# Side-chain chemistry at a minibinder interface with SigW

The site examined on the ECF RNA polymerase sigma factor SigW, from Planctomycetota, mixes leucines and aromatic rings with arginines and acidic residues. A binder must therefore cover nonpolar surface without stranding the charges beside it. No binding was measured; all structures and outcomes described here came from computational prediction.

Target sequence: MNTSDRINDELLVIRAQQGSEQAVTELVERWQHRLWRFAWRMTDDEQAAWDVLQEAWIVMSRTIGQLEVPAAFPAWAYRITSNKARDWIRRRQTRRRADHIYSSSRTEVDPDPVDRIDQFEDLTQALAALPGSDRAILSLYYEDGFSVSQIANILEVAAGTVKSRLHYARRRLRRSLSEVHDE

Starting 70-residue minibinder: SDDDEELEYFKEKYREMARRAKNADEEEREKLKKEWYKLAKEFFKKFDGTTPAQLEVVDLFLSLWSLLQD

Here is the predicted structure of the unmutated complex.
Amino acid sequence: MNTSDRINDELLVIRAQQGSEQAVTELVERWQHRLWRFAWRMTDDEQAAWDVLQEAWIVMSRTIGQLEVPAAFPAWAYRITSNKARDWIRRRQTRRRADHIYSSSRTEVDPDPVDRIDQFEDLTQALAALPGSDRAILSLYYEDGFSVSQIANILEVAAGTVKSRLHYARRRLRRSLSEVHDE
Amino acid sequence: SDDDEELEYFKEKYREMARRAKNADEEEREKLKKEWYKLAKEFFKKFDGTTPAQLEVVDLFLSLWSLLQD
Repeated sequence: MNTSDRINDELLVIRAQQGSEQAVTELVERWQHRLWRFAWRMTDDEQAAWDVLQEAWIVMSRTIGQLEVPAAFPAWAYRITSNKARDWIRRRQTRRRADHIYSSSRTEVDPDPVDRIDQFEDLTQALAALPGSDRAILSLYYEDGFSVSQIANILEVAAGTVKSRLHYARRRLRRSLSEVHDE
Repeated sequence: SDDDEELEYFKEKYREMARRAKNADEEEREKLKKEWYKLAKEFFKKFDGTTPAQLEVVDLFLSLWSLLQD
């Protein structure tokens, strides 16, 4: 994101706070893909990600006037989206129990042996086994570039939790690649 | 120091790969995944990834990994 894009987003936020519906529409167009991808990382469901994002934009439209610092819009938008994704996850868990469709919890099936797929896929499989909130931490930090404190705020978790999950990802990478042939 | 120069070599390689990844089609992305693995293995032959300077490189590899997985 270059400086021109950042300044444009801040101006759109100010205009949206003043009641401009067009500014809200432009913010949607500029941020929808990133927020959708984040919601998708959390829900692991394409349709759910769209539903979450729609709910998030309703809340954002209603509450953008309460955002004190326009420059904080990205973290603020991600936080609202995070909250809606967690709501969806809770509703899904309640539905699954009521339906007695608890297909066995994600069995940790050994990923395909490394010699059948390259080692990039091995790391991907290892990190995909993390709970959705832990995967979201990795995406926010490595993909979106948020700081530890921003992630803690977005996900409403302790900064220590964020740090420990980043530490786990670094250890998994090291272990996957440090002269490892399965001995 | 010599370690700082080697660490900058890895950082520069990461930046090069990240630029290629931003507009990569599926074929280039698969090529980049293989290059990512080879570069990461090269790094871990020389370093543990435990000092702060080395962790910066580890974080760059994880950022590139995240970018390449779609």

The binder met the site mainly through its second and third helices. Each trial was compared with the baseline, the best design up to that point.

## Contacts along binder helices 2 and 3

Trial 1 combined K41->R and S63->L. Binder K41 had rested against target L177, and S63 against target Y142. The mutant's predicted binding was diminished, and the baseline stayed. The model could not place the variant reliably. Either larger side chain may have crowded the interface, but their effects were not separated.

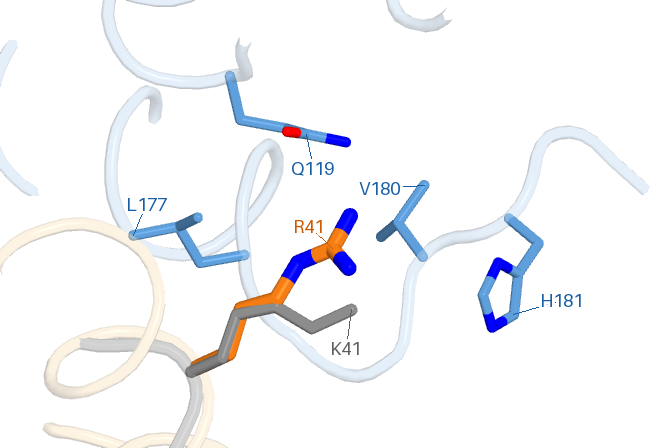
K41->R laid onto the earlier pose, with the old side chain gray, the new one orange, and target Q119, L177, V180 and H181 blue. Only one of the repeated predictions is pictured each time, with dashes for its possible hydrogen bonds; the description keeps to bonds found in a majority of the models.

Trial 2 made the single change L62->V in helix 3, where the leucine had touched target Y142, A169, R170 and L173. Predicted binding went down, and leucine was kept. No dependable bound arrangement emerged. Valine is shorter and less comfortable in a helix, so it probably filled this central position poorly.

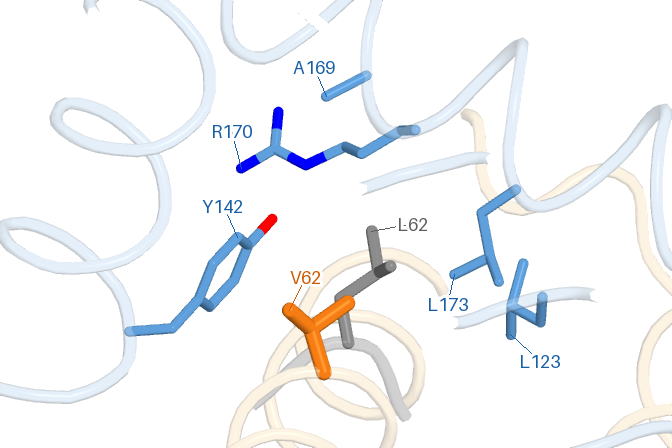
L62->V among target L123, Y142, A169, R170 and L173.

Trial 3 paired Y14->F with W65->Y. Binder Y14 had no persistent target contact, whereas W65 lay against target F120, L123, T124 and L127 and hydrogen-bonded to T124. Following these changes, the modelled complex showed essentially unchanged binding, and neither was adopted. Y65 reproduced the tryptophan's contacts, suggesting that either ring, with its polar group, could serve this patch. F14 remained clear of the target.

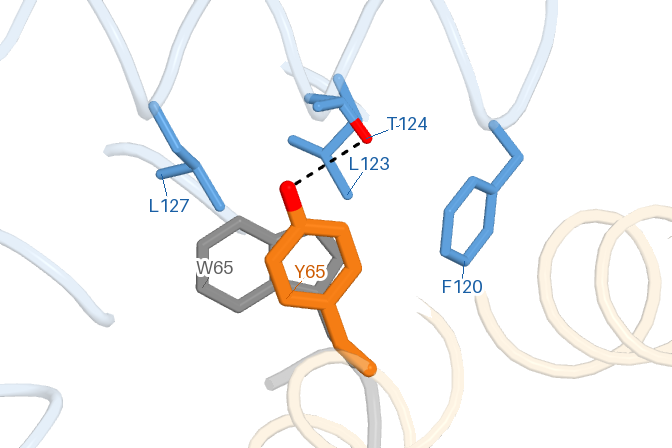
W65->Y against target F120, L123, T124 and L127.

Trial 4 introduced F44->R and S66->D. Binder F44 had covered target L173, R174 and L177, and S66 had touched target Y142. Binding was predicted to deteriorate, and the pair was dropped. The binder's position became uncertain. Plausibly, arginine was repelled by target R174 or aspartate was costly to bury near Y142.

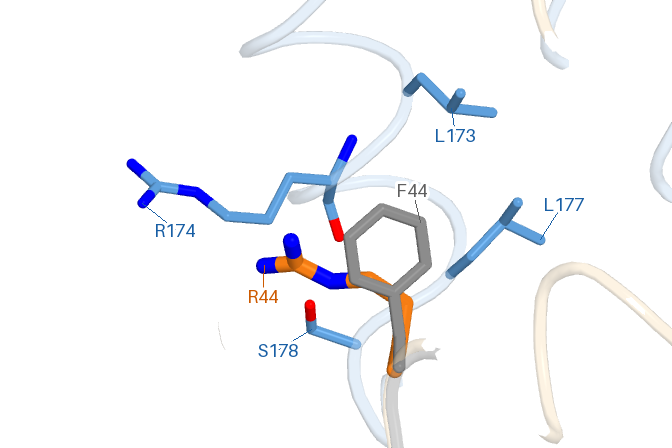
F44->R laid onto the earlier pose beside target L173, R174, L177 and S178.

## The arginine-rich edge and the surface around target Y142

Trial 5 tested F44->Y with T50->E. Binder F44 lay on target L173, R174 and L177, while T50, in the loop between helices 2 and 3, only grazed R174. In silico, affinity improved, and this variant became the baseline. Y44 retained R174 and L177, and E50 formed a salt bridge with target R171. Matching an acid to this basic edge was a likely benefit, although neither change was tested alone.

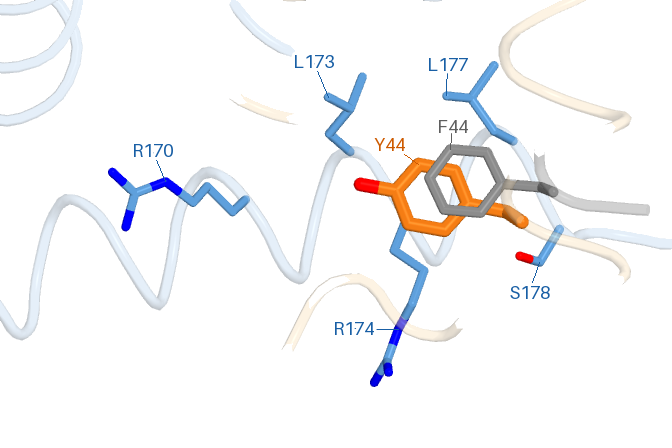
F44->Y near target R170, L173, R174, L177 and S178.

Trial 6 made S66->Y alone. In the new baseline, this helix 3 serine merely brushed target E143. The mutant's predicted binding was greatly enhanced, and the change was carried forward. Y66 spread across target L138, S139, Y142 and E143. Its ring apparently covered a partly nonpolar, partly polar surface that serine was too small to reach.

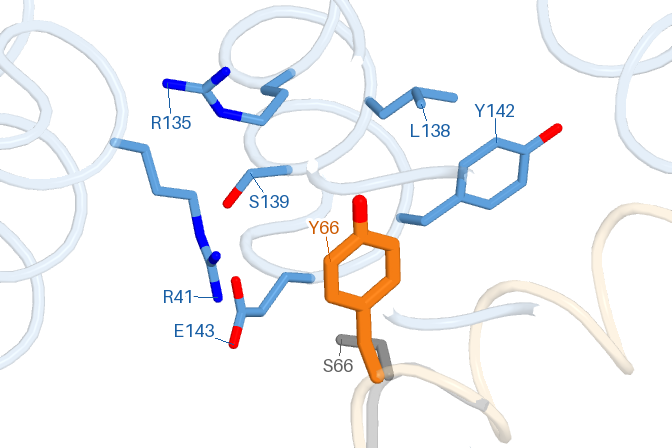
S66->Y with target R41, R135, L138, S139, Y142 and E143.

## The target F120 patch and the centre of the interface

Trial 7 combined W36->M, Y37->V and W65->Y. Binder W36 had contacted target F120 and L123; Y37, target Q119 and L177; and W65, target F120, T124 and L127. Predicted binding went up, and all three changes entered the baseline.

M36 kept F120, and V37 settled against target D118, Q119 and F120. Y65 held the tryptophan's partners, added L123 and hydrogen-bonded to T124. Binder K41 gained a salt bridge with target D118 and a hydrogen bond to the I117 backbone, while binder K33 lost its salt bridge with target E121. Smaller side chains may have let the target's loop approach helix 2. No single change could be credited, and W65->Y had earlier appeared neutral alongside Y14->F.

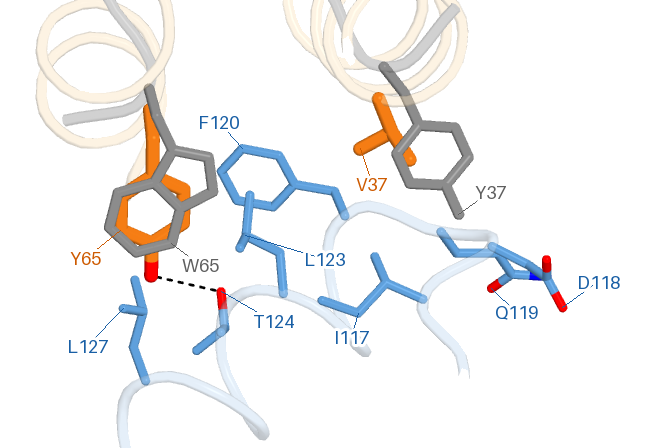
W65->Y and Y37->V beside target I117, D118, Q119, F120, L123, T124 and L127.

Trial 8 comprised K41->H, E50->D and L62->W. Binder K41 had engaged target I117 and D118, E50 had paired with target R171, and L62 had touched target Y142. Following these changes, the complex showed severely impaired binding in the model, and the baseline stood. The binder shifted, with W62 against target L127, Y142 and L173. H41 scarcely reached target H181, and D50 had no stable partner. An oversized central ring, the lost salt bridges, or both could have been responsible.

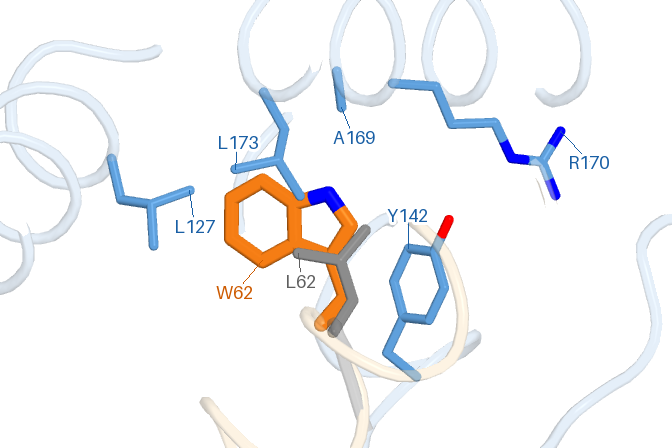
L62->W among target L127, Y142, A169, R170 and L173.

Trial 9 joined F61->I to L62->M. Binder F61 had rested on target L123 and L177, and L62 on target Y142. Predicted binding held roughly steady, so the baseline was retained. I61 only skimmed target L173, while M62 contacted Y142 and L173. Binder V37 and K41 lost their contacts with the target's loop at D118. Flexible and close to leucine in size, methionine probably suited position 62 better than valine or tryptophan had.

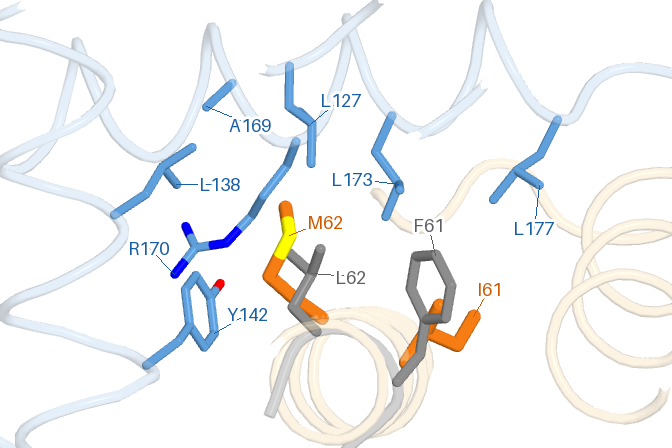
L62->M and F61->I near target L127, L138, Y142, A169, R170, L173 and L177.

## The target helix from H167 to L177

Trial 10 combined Y44->W, E50->F and Y66->F. Binder Y44 had lain on target R174 and L177, E50 had paired with target R171, and Y66 had covered target L138, S139, Y142 and E143. Computed affinity declined sharply relative to the baseline, and the changes were discarded. W44 and F66 kept their predecessors' partners, but F50 traded the salt bridge for contact with target H167. The missing charge was a plausible cause, although extra bulk at 44 or the absent hydroxyl at 66 could also have contributed.

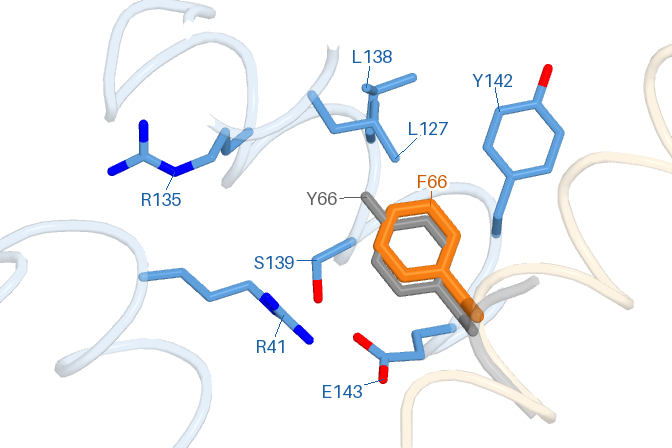
Y66->F with target R41, L127, R135, L138, S139, Y142 and E143.

Trial 11 paired A40->P in helix 2 with L55->Y in helix 3. The alanine had touched target L177, and the leucine target R170. The mutant's predicted binding was greatly diminished, and it was set aside. P40 still met L177, and Y55 reached target R170, R171 and R174, so the local contacts did not explain the decline. Proline lacks the backbone NH that a helix uses for hydrogen bonding and may have distorted helix 2.

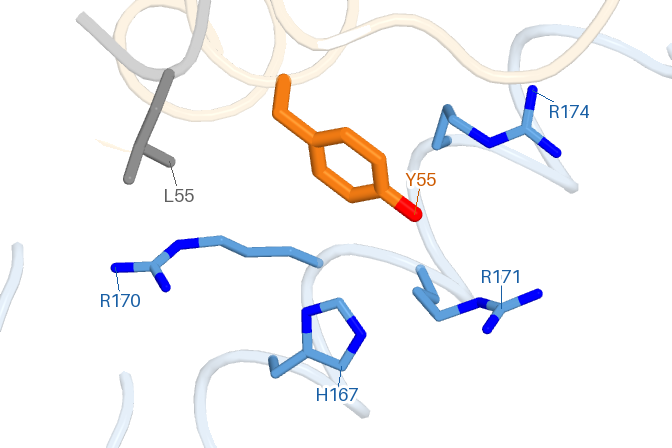
L55->Y beside target H167, R170, R171 and R174.

Trial 12 introduced K33->V and D59->S. Binder K33 had leaned on target F120, while D59 had contacted and hydrogen-bonded to target Y142 and formed a salt bridge with R170. Predicted binding fell steeply, leaving the baseline in place. The model found no convincing placement. Serine could not replace the charge pairing with R170, which was a likely cause, though the valine may have shared responsibility.

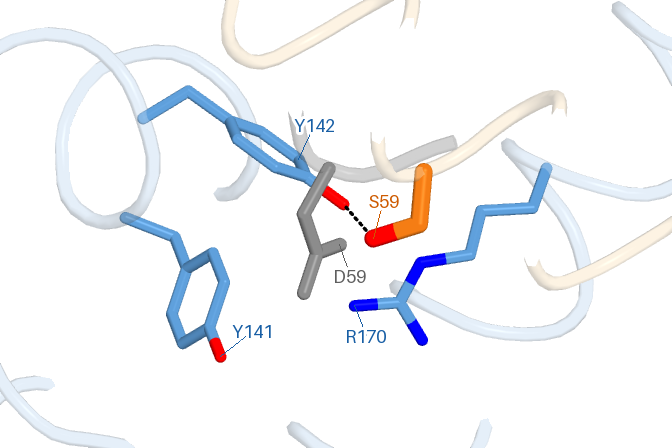
D59->S near target Y141, Y142 and R170.

Trial 13 isolated Y44->L, replacing the ring that lay on target R174 and L177. Following this change, the modelled complex showed impaired binding, and tyrosine was kept. L44 touched the same residues, and binder K41 switched from target D118 to D182. A flat ring probably covered the arginine and leucine more fully than an aliphatic side chain could.

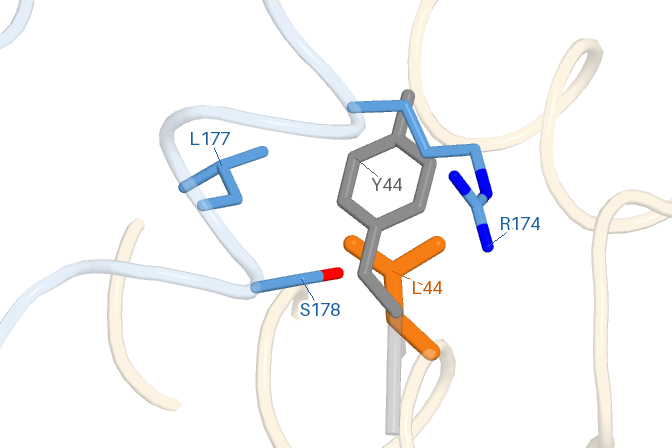
Y44->L against target R174, L177 and S178.

## The binder's C-terminal region

Trial 14 made Q69->I in the binder's tail, where glutamine had only glancing contact with target R41, F120 and T124. Binding was predicted to hold about steady, and the change was not adopted. I69 lay against F120, and binder F61 and L62 reached target L173, but V37 and K41 lost their contacts around target D118. These gains and losses may have offset one another.

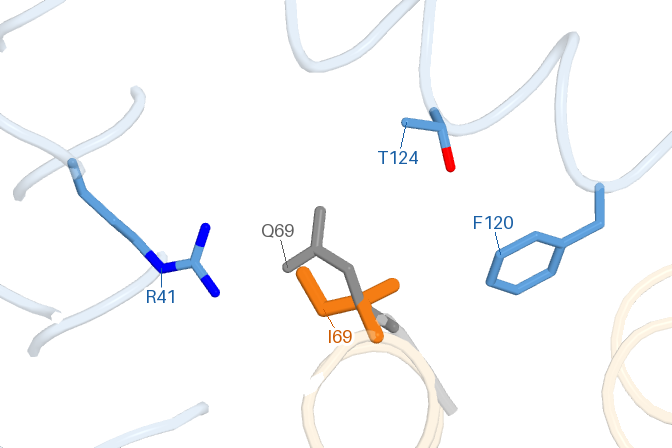
Q69->I near target R41, F120 and T124.

Trial 15 combined M36->L, S63->V and Y65->Q. Binder M36 had touched target F120, and S63 had grazed target Y142. Y65 had covered target F120, L123, T124 and L127, with a hydrogen bond to T124. In silico, affinity fell far below the baseline, and the variant was rejected. No reliable complex was obtained. Removing the ring from this nonpolar patch was a likely cause, but enlarging S63 had also accompanied the decline in trial 1.

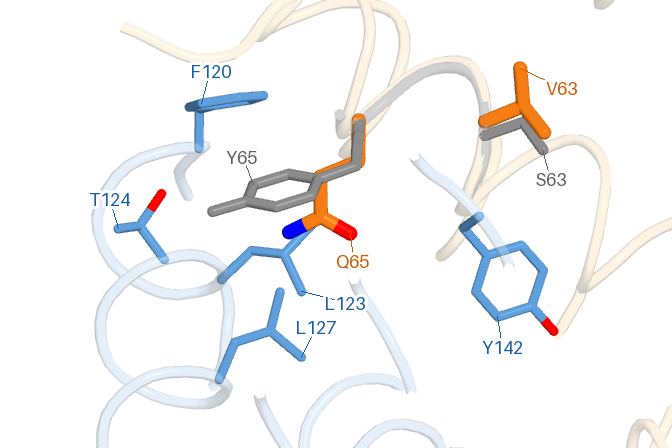
Y65->Q and S63->V laid onto the earlier pose with target F120, L123, T124, L127 and Y142.

## The resulting complex and the site's preferences

The best design came from trial 7 and carried W36->M, Y37->V, F44->Y, T50->E, W65->Y and S66->Y. Its interface was modelled with confidence, and its predicted binding was far better than that of the starting design.

Final sequence: SDDDEELEYFKEKYREMARRAKNADEEEREKLKKEMVKLAKEFYKKFDGETPAQLEVVDLFLSLYYLLQD

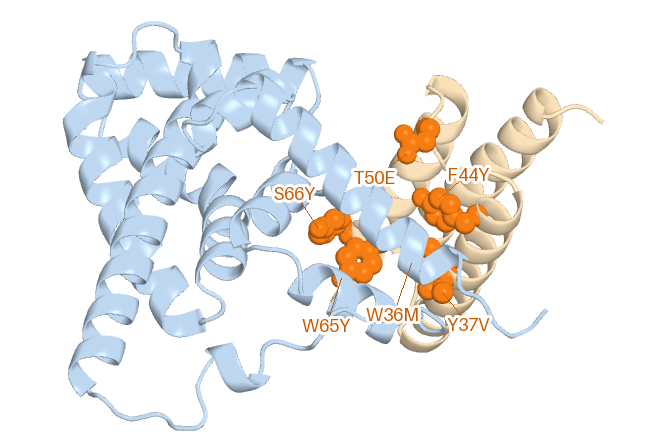
The final complex, with the target pale blue, the binder pale orange, and side chains that differ from the start as orange spheres.

The predictions favored three aromatic positions on the binder. Tyrosine at 66, over target L138, S139, Y142 and E143, gave the clearest individual gain. Position 65 accepted tyrosine or tryptophan against target F120, L123, T124 and L127, and position 44 preferred tyrosine to leucine against target R174 and L177. Between them, position 62 suited a medium-sized nonpolar residue, leucine or possibly methionine, facing target Y142.

The favored design also matched binder D59, E50 and D48 to target R170, R171 and R174, respectively, and placed M36 and V37 beside target F120. The contacts of binder K41 with target I117 and D118 appeared less critical, since two variants lost them with little predicted effect.

Single changes argued against valine at 62 and leucine at 44. Combined changes argued more tentatively against tryptophan at 62, arginine at 44, aspartate at 66, proline in helix 2, larger residues at 63, and giving up E50, D59 or the ring at 65.